How does a small protein hold on to a surface that is mostly polar and content to stay in water? The target, a MarR family winged helix-turn-helix transcriptional regulator from Actinomycetes, offers a helical patch with a little nonpolar surface, flanked by loops, one of them crowded with aspartate, glutamate and arginine. A binder must pay for every polar group it strips of water by supplying a suitable partner. The binder here is a nanobody, numbered sequentially along the chain shown rather than by an antibody scheme.

Target sequence: MGKSTDGRPGVVAGLVRSAFLVNSVYAESGRVLGLTPQQGQLLCVLMGQPYGMTELGTVLGLAKSRLTGLVDRTAQRGLVRREPDPEDRRAIRVALT

Starting nanobody: QVQLVESGGGLVQAGGSLRLSCAASGITFSTSRMAWYRQDPGKQRALVARINHDGYITYDDSVKGRFTISRDNAKNTVHLQMNSLKPEDTAVYYCNARDIYLGANYWGQGTQVTVSS

Backbone model:
């Protein structure tokens, strides 16, 4: 749970509480659907657009090795796929199926 | 107000060089992917060079070894050094920015590059 700074408790505390509530919703929804919270975050980000692996790691705050595992596990569920980047044949992007 | 302002285009003889510049304002430059695209009349814009927020660079095969993209996060600028120019490089060149968190794409108005033989 967050706490306020400099005597303005509503703004900082409200932002921290909102983040906690959003994460709790992801965790509960993921349990019902058999997905981890990180898988839910991955799917949510990809609903906006496909991402290259490096960009996706930045957006999700994950090191490359953890991202690779997350993408692999989510792809095993049939929910995402790796595909060639149309603008760079040597690069891979991740997209919803 | 997002603005991307290209400069440095013009007429040059084959084998010559040009340096394109793009000044960006109204975006968070450090988290933006920057790119140069070019467009021939009647065709879709095609990637020339891309530089990600983390510095990873992609070139179209037709320009590798001849063009160099760079970015200066302190000045909010991206550049395209174009060497060994060929007539087939003639096109309108567009600066593009995409914020990786927001996904928003922004385009400049374009600058004409003409390479005479």
């Amino acid at each position: 749970m967050g706490k306020s700074t400099d005597g303005r408790p509503g703004v900082v505390a409200g932002l921290v509480r909102s983040a906690f509530l959003v994460n709790s919703v992801y965790a509960e929804s993921g349990r019902v659907l058999g997905l981890t919270p990180q898988q839910g975050q991955l799917l949510c980000v990809l609903m906006g657009q496909p991402y290259g692996m490096t960009e996706l790691g930045t957006v999700l705050g994950l090191a490359k090795s953890r991202l690779t595992g997350l993408v692999d596990r989510t792809a095993q569920r049939g929910l995402v796929r790796r595909e060639p980047d149309p603008e760079d044949r040597r690069a891979i992007r991740v997209a919803l199926t | 107000q997002v603005q991307l302002v290209e400069s440095g285009g013009g007429l040059v003889q084959a084998g010559g060089s040009l340096r394109l510049s793009c000044a960006a304002s109204g975006i968070t430059f450090s988290t933006s992917r920057m790119a140069w695209y070019r467009q021939d009349p009647g065709k879709q814009r095609a990637l020339v060079a891309r530089i990600n927020h983390d510095g990873y660079i992609t070139y179209d095969d037709s320009v590798k070894g001849r063009f160099t993209i760079s970015r200066d996060n302190a000045k909010n600028t991206v550049h395209l050094q174009m060497n060994s120019l060929k007539p087939e490089d003639t096109a309108v060149y567009y600066c593009n920015a995409r914020d990786i968190y927001l996904g928003a794409n922004y385009w400049g108005q374009g600058t004409q590059v003409t390479v005479s033989s």

All structures and the effects of all substitutions are inferred from computational predictions, and none is measured. The starting nanobody is the initial running best.

## Candidate 1: position 100

The first substitution is isoleucine 100 to leucine, in the binder's CDR3 loop. The starting design has no reliably modelled pose, so Ile100 has no contacts to describe. With leucine, the binder is predicted to bind the target more avidly, and this candidate becomes the running best.

Leu100 makes a backbone hydrogen bond to target Tyr51 and rests against target Tyr51, Glu55, Thr58 and Val59. Moving the side chain's branch one carbon outward may let it fit this patch better.

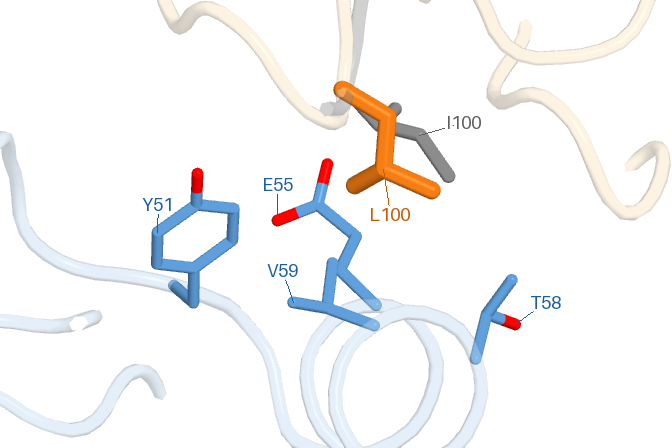
Isoleucine 100 to leucine beside target Tyr51, Glu55, Thr58 and Val59, with the old side chain gray, the new one orange and target residues blue. The close-ups each come from a single predicted structure, whose polar contacts are dashed; the text goes by what most predictions agree on, which may be fewer bonds.

## Candidate 2: position 98

Next comes arginine 98 to asparagine in CDR3. The arginine lies against target Gln49, hydrogen bonds to it and forms a salt bridge with target Glu55. This variant behaves as a greatly improved binder in the prediction and is carried forward.

Asn98 keeps the Gln49 bond, while binder Arg33 takes over the Glu55 salt bridge. Binder Tyr101 gains a hydrogen bond to the backbone of target Thr58, although Leu100 loses contact with target Thr58 and Val59. The shorter side chain probably lets its neighbours settle into a better arrangement.

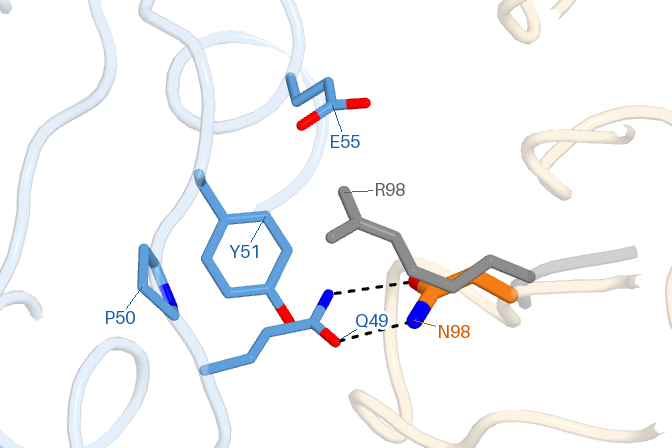
Arginine 98 to asparagine, with target Gln49, Pro50, Tyr51 and Glu55.

## Candidate 3: position 101

Tyrosine 101 to threonine replaces a CDR3 ring that covers target Val59 and hydrogen bonds to the backbone of target Thr58. Benchmarked against the running best, the variant ranks far lower for predicted binding.

The model no longer places the binder with confidence. Threonine is probably too small and polar to cover the valine.

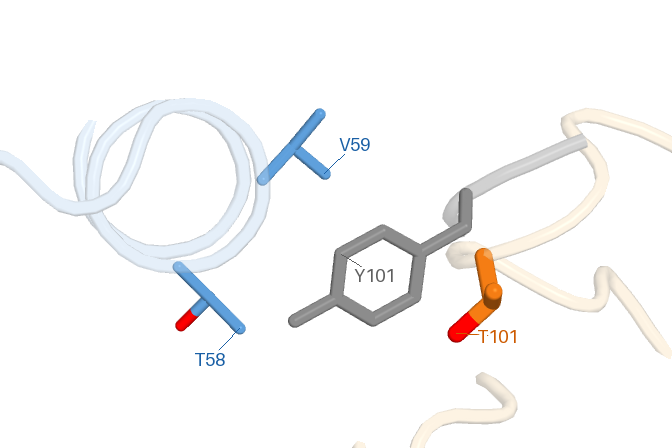
Tyrosine 101 to threonine, overlaid on the earlier pose beside target Thr58 and Val59.

## Candidate 4: position 33

Arginine 33 to isoleucine alters the CDR1 residue that forms a salt bridge with target Glu55. Relative to the running best, the substitution greatly weakens the modelled association.

No reliable pose emerges. A hydrocarbon side chain cannot compensate a carboxylate, so Glu55 is presumably left without a charged partner.

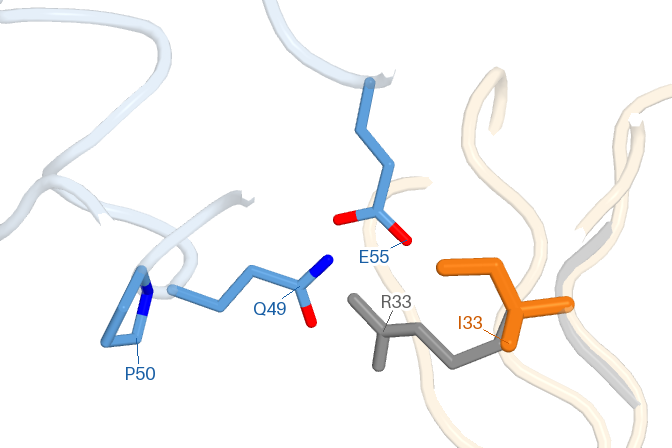
Arginine 33 to isoleucine, overlaid on the earlier pose near target Gln49, Pro50 and Glu55.

## Candidate 5: position 58

The binder has its own Thr58, in CDR2, which touches target Asp88 and hydrogen bonds to it. Carrying threonine 58 to valine, the binder is predicted to be about as strong as the running best, which stays unchanged.

Valine, similar in shape but lacking the hydroxyl, still rests on Asp88. Binder Tyr56 gains packing against Asp88, while binder Tyr37 loses its packing against target Glu87. The threonine's hydrogen bond seems dispensable here.

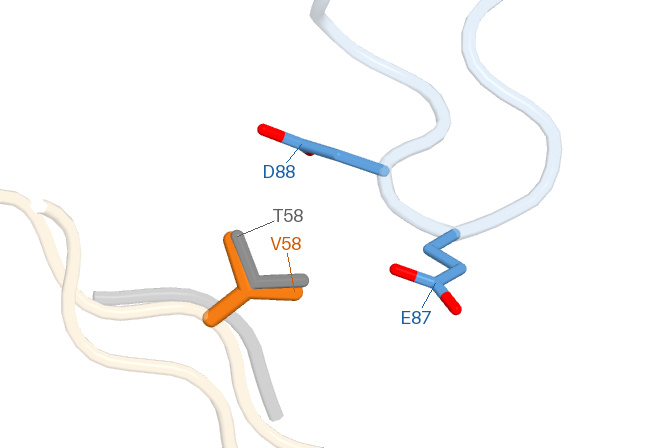
Binder threonine 58 to valine, with target Glu87 and Asp88.

## Candidate 6: position 54

Aspartate 54 to phenylalanine changes a CDR2 residue that only grazes target Thr54. With this substitution, the binder is expected to bind much less avidly.

Its placement becomes uncertain, and so slight an original contact does not explain the loss. The aspartate may support the loop's shape, or a large ring may be awkward here.

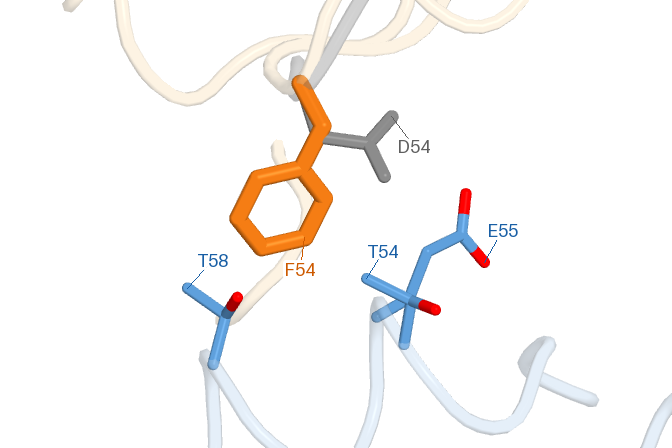
Aspartate 54 to phenylalanine, overlaid on the earlier pose near target Thr54, Glu55 and Thr58.

## Candidate 7: position 56

Binder Tyr56, in CDR2, hydrogen bonds to target Asp88 and Arg90. The variant with tyrosine 56 to phenylalanine behaves as a compromised binder in the model.

Phe56 makes only marginal contact with Asp88. The two residues differ by just a hydroxyl, which suggests that this group, able both to donate and to accept hydrogen bonds, suits the loop's mixed charges.

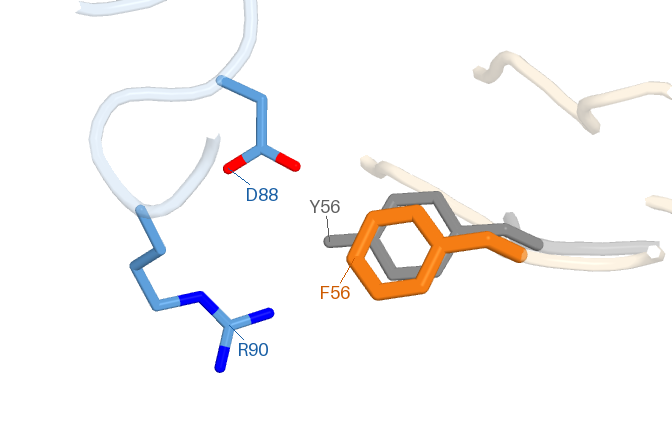
Tyrosine 56 to phenylalanine, with target Asp88 and Arg90.

## Candidate 8: position 56

Tyrosine 56 to threonine puts a hydroxyl on a much shorter side chain, in place of the one bonded to target Asp88 and Arg90. Against the running best, this variant ranks lower for computed binding.

Thr56 has no consistent contact with the target. A hydroxyl apparently helps only if it is held far enough out.

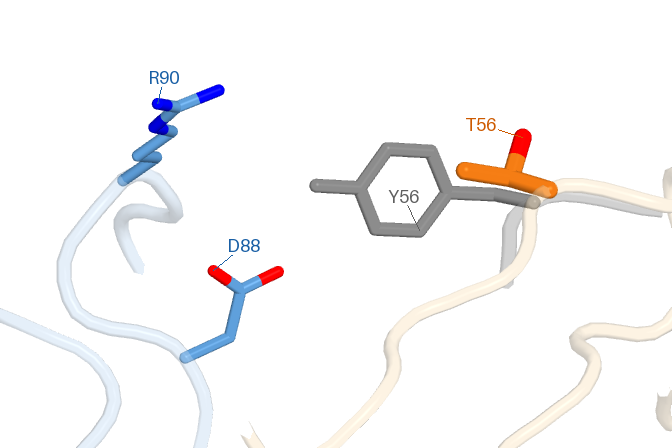
Tyrosine 56 to threonine, with target Asp88 and Arg90.

## Candidate 9: positions 54 and 58

This candidate combines aspartate 54 to phenylalanine with threonine 58 to valine. Binder Asp54 brushes target Thr54, and binder Thr58 touches and hydrogen bonds to target Asp88. Relative to the running best, the pair weakens the predicted association.

Phe54 now lies against Thr54, and Val58 against Asp88. Since valine alone is about neutral, phenylalanine is the likelier cause. The contacts do not explain why the pair suffers less than phenylalanine alone.

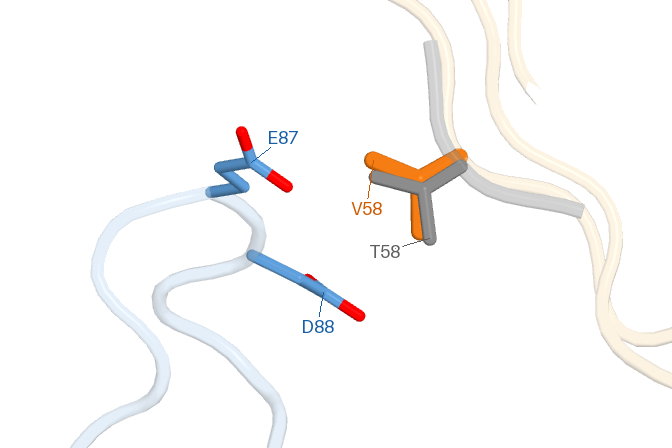
Binder threonine 58 to valine in the double variant, with target Glu87 and Asp88.

## Candidate 10: position 57

Isoleucine 57 to tryptophan enlarges a CDR2 residue at the fringe of target Arg90. Carrying tryptophan, the binder is predicted to be weaker than the running best.

Trp57 finds no lasting target contact, so its bulk buys nothing. The cause of the loss is unclear, though it may lie within the binder's own loop.

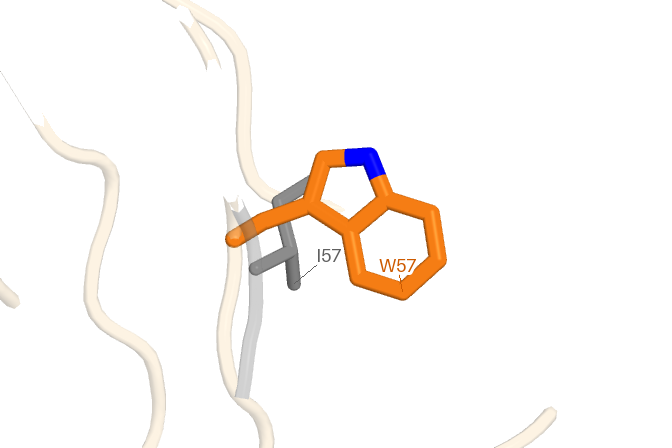
Isoleucine 57 to tryptophan, with no target residue close enough to be drawn.

## Candidate 11: position 50

Arginine 50 to histidine replaces the CDR2 residue that forms salt bridges with target Asp85 and Glu87. With histidine, the model suggests that the binder binds far less avidly.

It yields no dependable pose. Histidine is shorter and mostly uncharged at neutral pH, so it probably cannot serve two carboxylates as arginine does.

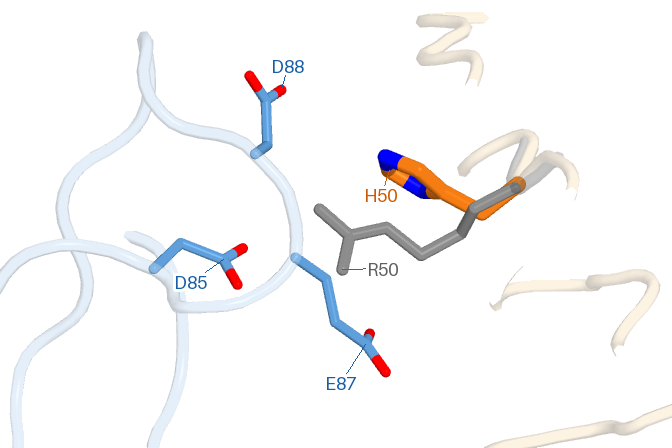
Arginine 50 to histidine, overlaid on the earlier pose near target Asp85, Glu87 and Asp88.

## Candidate 12: position 33

Arginine 33 to asparagine puts a neutral polar group in place of the binder's salt bridge to target Glu55. The variant behaves as a severely compromised binder in the prediction.

As with isoleucine, the pose is uncertain. Polarity alone appears insufficient, which points to arginine's charge, its reach or both.

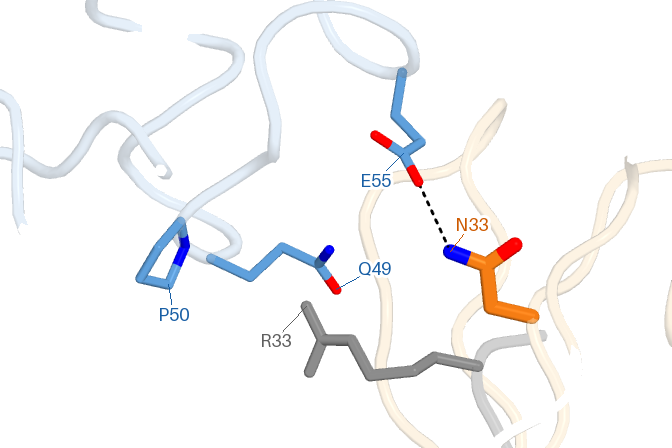
Arginine 33 to asparagine, with target Gln49, Pro50 and Glu55.

## Candidate 13: position 101

Tyrosine 101 to isoleucine exchanges the ring that covers target Val59 and bonds to the backbone of target Thr58 for a branched hydrocarbon. Benchmarked against the running best, the variant ranks about equally for predicted binding and is not adopted.

Ile101 keeps the Val59 contact without the hydrogen bond. Set beside the threonine result, this suggests that sufficient nonpolar surface matters more here than a hydroxyl.

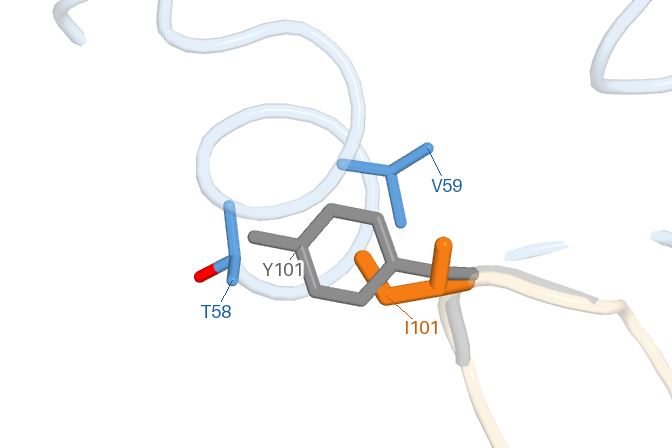
Tyrosine 101 to isoleucine, with target Thr58 and Val59.

## Candidate 14: position 56

Tyrosine 56 to glutamine offers a flexible amide in place of the group bonded to target Asp88 and Arg90. Relative to the running best, it weakens the computed association.

Gln56 merely skims target Thr54, and binder Lys64 comes near the like charge of target Arg90. All three replacements lose the tyrosine's bonds, so a hydroxyl positioned by a rigid ring seems to be what fits.

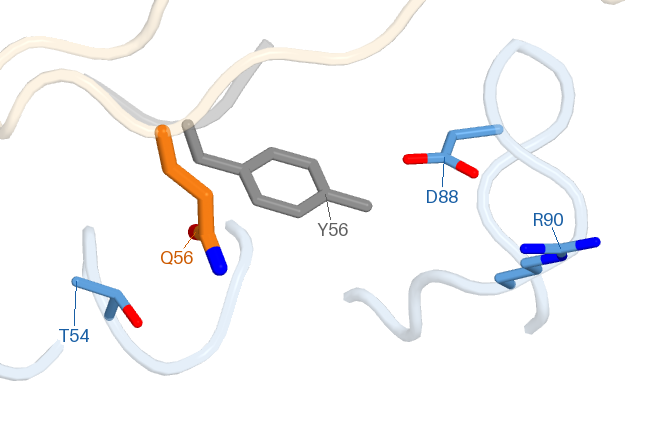
Tyrosine 56 to glutamine, with target Thr54, Asp88 and Arg90.

## Candidate 15: position 53

Binder His53, in CDR2, sits against target Thr54, Glu55 and Thr58 and hydrogen bonds to that Thr58. Carrying histidine 53 to phenylalanine, the binder is expected to be weaker than the running best.

Phe53 touches the same three residues but cannot make the bond. Binder Asn52 gains packing and a hydrogen bond with Glu55, apparently without making up the loss. This polar helix face seems to prefer a polar ring.

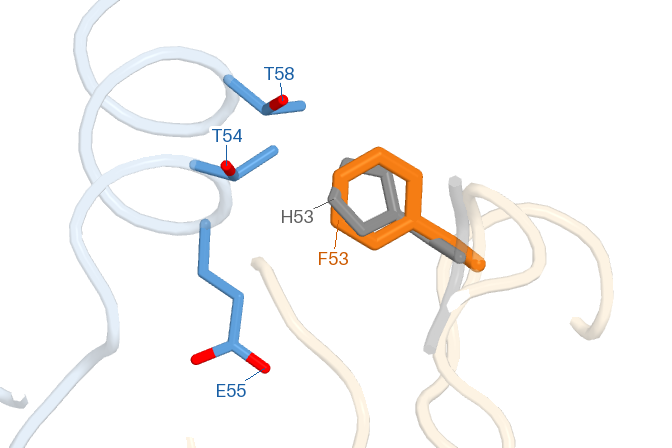
Histidine 53 to phenylalanine, with target Thr54, Glu55 and Thr58.

## Candidate 16: positions 52 and 98

Asparagine 52 to arginine in CDR2 comes together with asparagine 98 to arginine in CDR3. Asn52 lightly touches target Glu55, and Asn98 hydrogen bonds to target Gln49. With both substitutions, the binder is predicted to bind much less avidly.

Arg52 rests on target Thr54, and Arg98 on Gln49 without the bond. Binder Arg33 leaves Glu55 for target Glu87, binder Arg50 trades Glu87 for target Asp88, and binder Tyr37 loses its packing on Glu87. Crowded positive charges may be rearranging the salt bridges. Arginine 98 fared poorly earlier, but the share of Arg52 cannot be separated.

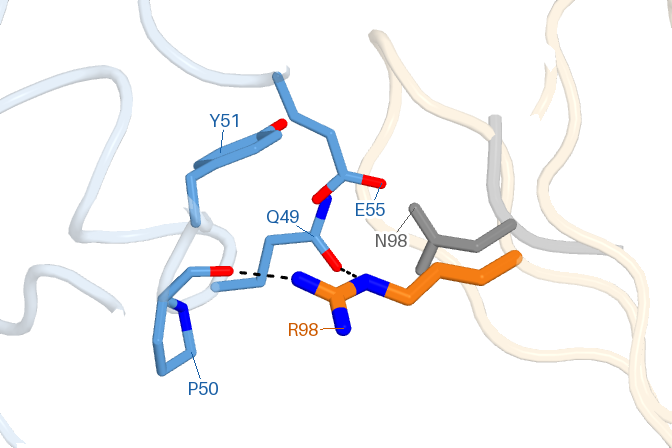
Asparagine 98 to arginine in the double variant, with target Gln49, Pro50, Tyr51 and Glu55.

## Candidate 17: position 98

Asparagine 98 to threonine replaces the binder's amide that hydrogen bonds to target Gln49. In the model, this variant behaves as a badly compromised binder.

Thr98 hardly reaches Gln49. Binder Gly103 gains a backbone hydrogen bond to that residue, while binder Lys64 approaches the positive target Arg90. Smallness alone evidently does not account for asparagine's advantage; its amide probably has the length and geometry to meet Gln49.

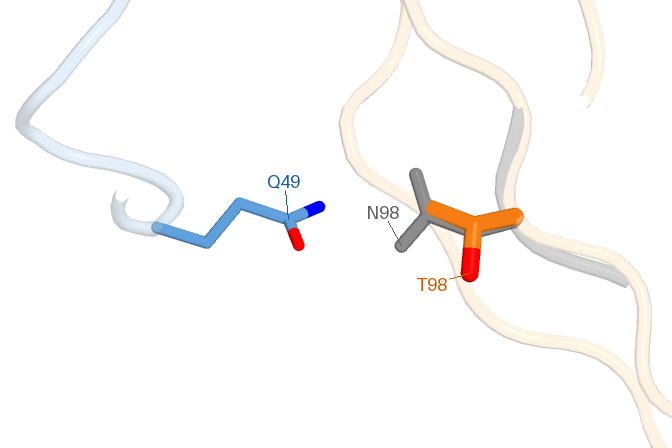
Asparagine 98 to threonine, with target Gln49.

## Candidate 18: positions 101 and 103

Tyrosine 101 to phenylalanine is paired with glycine 103 to alanine, both in CDR3. Tyr101 covers target Val59 and bonds to the backbone of target Thr58, while Gly103 has only glancing contact with target Gly48, Gln49 and Tyr51. Benchmarked against the running best, the variant ranks higher for predicted binding and replaces it.

Phe101 lies against Thr58 and Val59, and Ala103 against Gly48 and Gln49. The ring preserves nonpolar cover, while the added methyl may fill a gap or steady the loop. Neither substitution is tested alone, so the gain belongs to the pair.

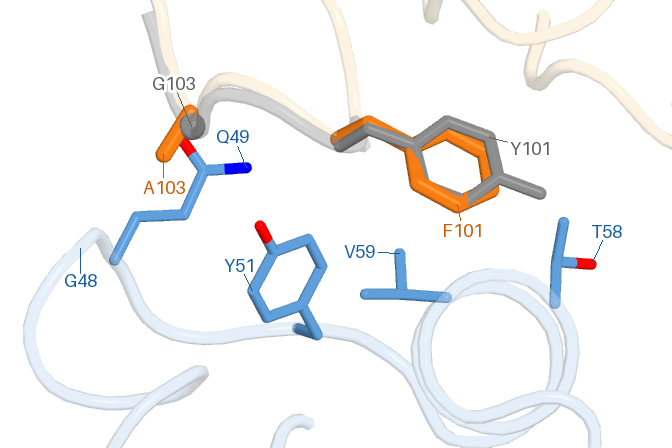
Tyrosine 101 to phenylalanine and glycine 103 to alanine, with target Gly48, Gln49, Tyr51, Thr58 and Val59.

## The resulting design

Candidate 18 is the overall best, carrying Asn98, Leu100, Phe101 and Ala103, all in CDR3. It has a confidently modelled interface and is predicted to bind far better than the start.

Final nanobody: QVQLVESGGGLVQAGGSLRLSCAASGITFSTSRMAWYRQDPGKQRALVARINHDGYITYDDSVKGRFTISRDNAKNTVHLQMNSLKPEDTAVYYCNANDLFLAANYWGQGTQVTVSS

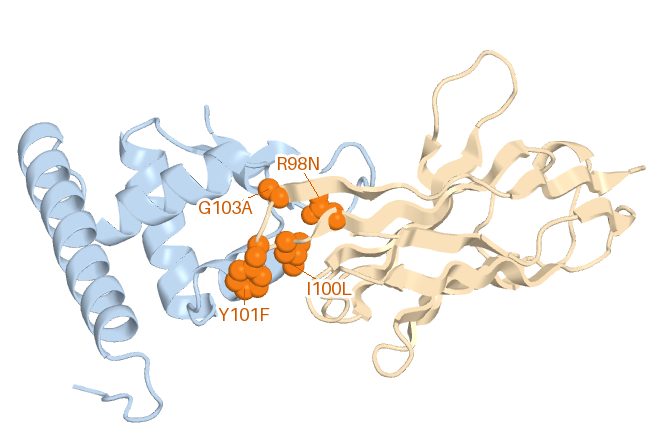
The whole final complex, with the target pale blue, the binder pale orange and side chains that differ from the start as orange spheres.

## What this target wants

The predictions favor long, positive side chains facing the target's acids: binder Arg33 for Glu55, and binder Arg50 for Asp85 and Glu87. They also favor well-placed polar groups, with binder Asn98 meeting Gln49, His53 meeting target Thr58 and Tyr56 meeting Asp88. Binder position 58 tolerates either threonine or valine. In the framework, Tyr37 and Leu47 contact target Glu87 and Asp61 pairs with target Arg89, although none of the three is varied.

Nonpolar side chains are favored in CDR3: leucine at 100 against target Tyr51, a sizeable hydrophobe at 101 over target Val59 and, at least alongside Phe101, alanine at 103 against target Gly48 and Gln49.

The predictions argue against removing either anchoring arginine, putting arginine at 98 or threonine at 98 or 101, stripping the hydrogen-bonding groups from 53 or 56, and adding large aromatic rings at the peripheral positions 54 and 57.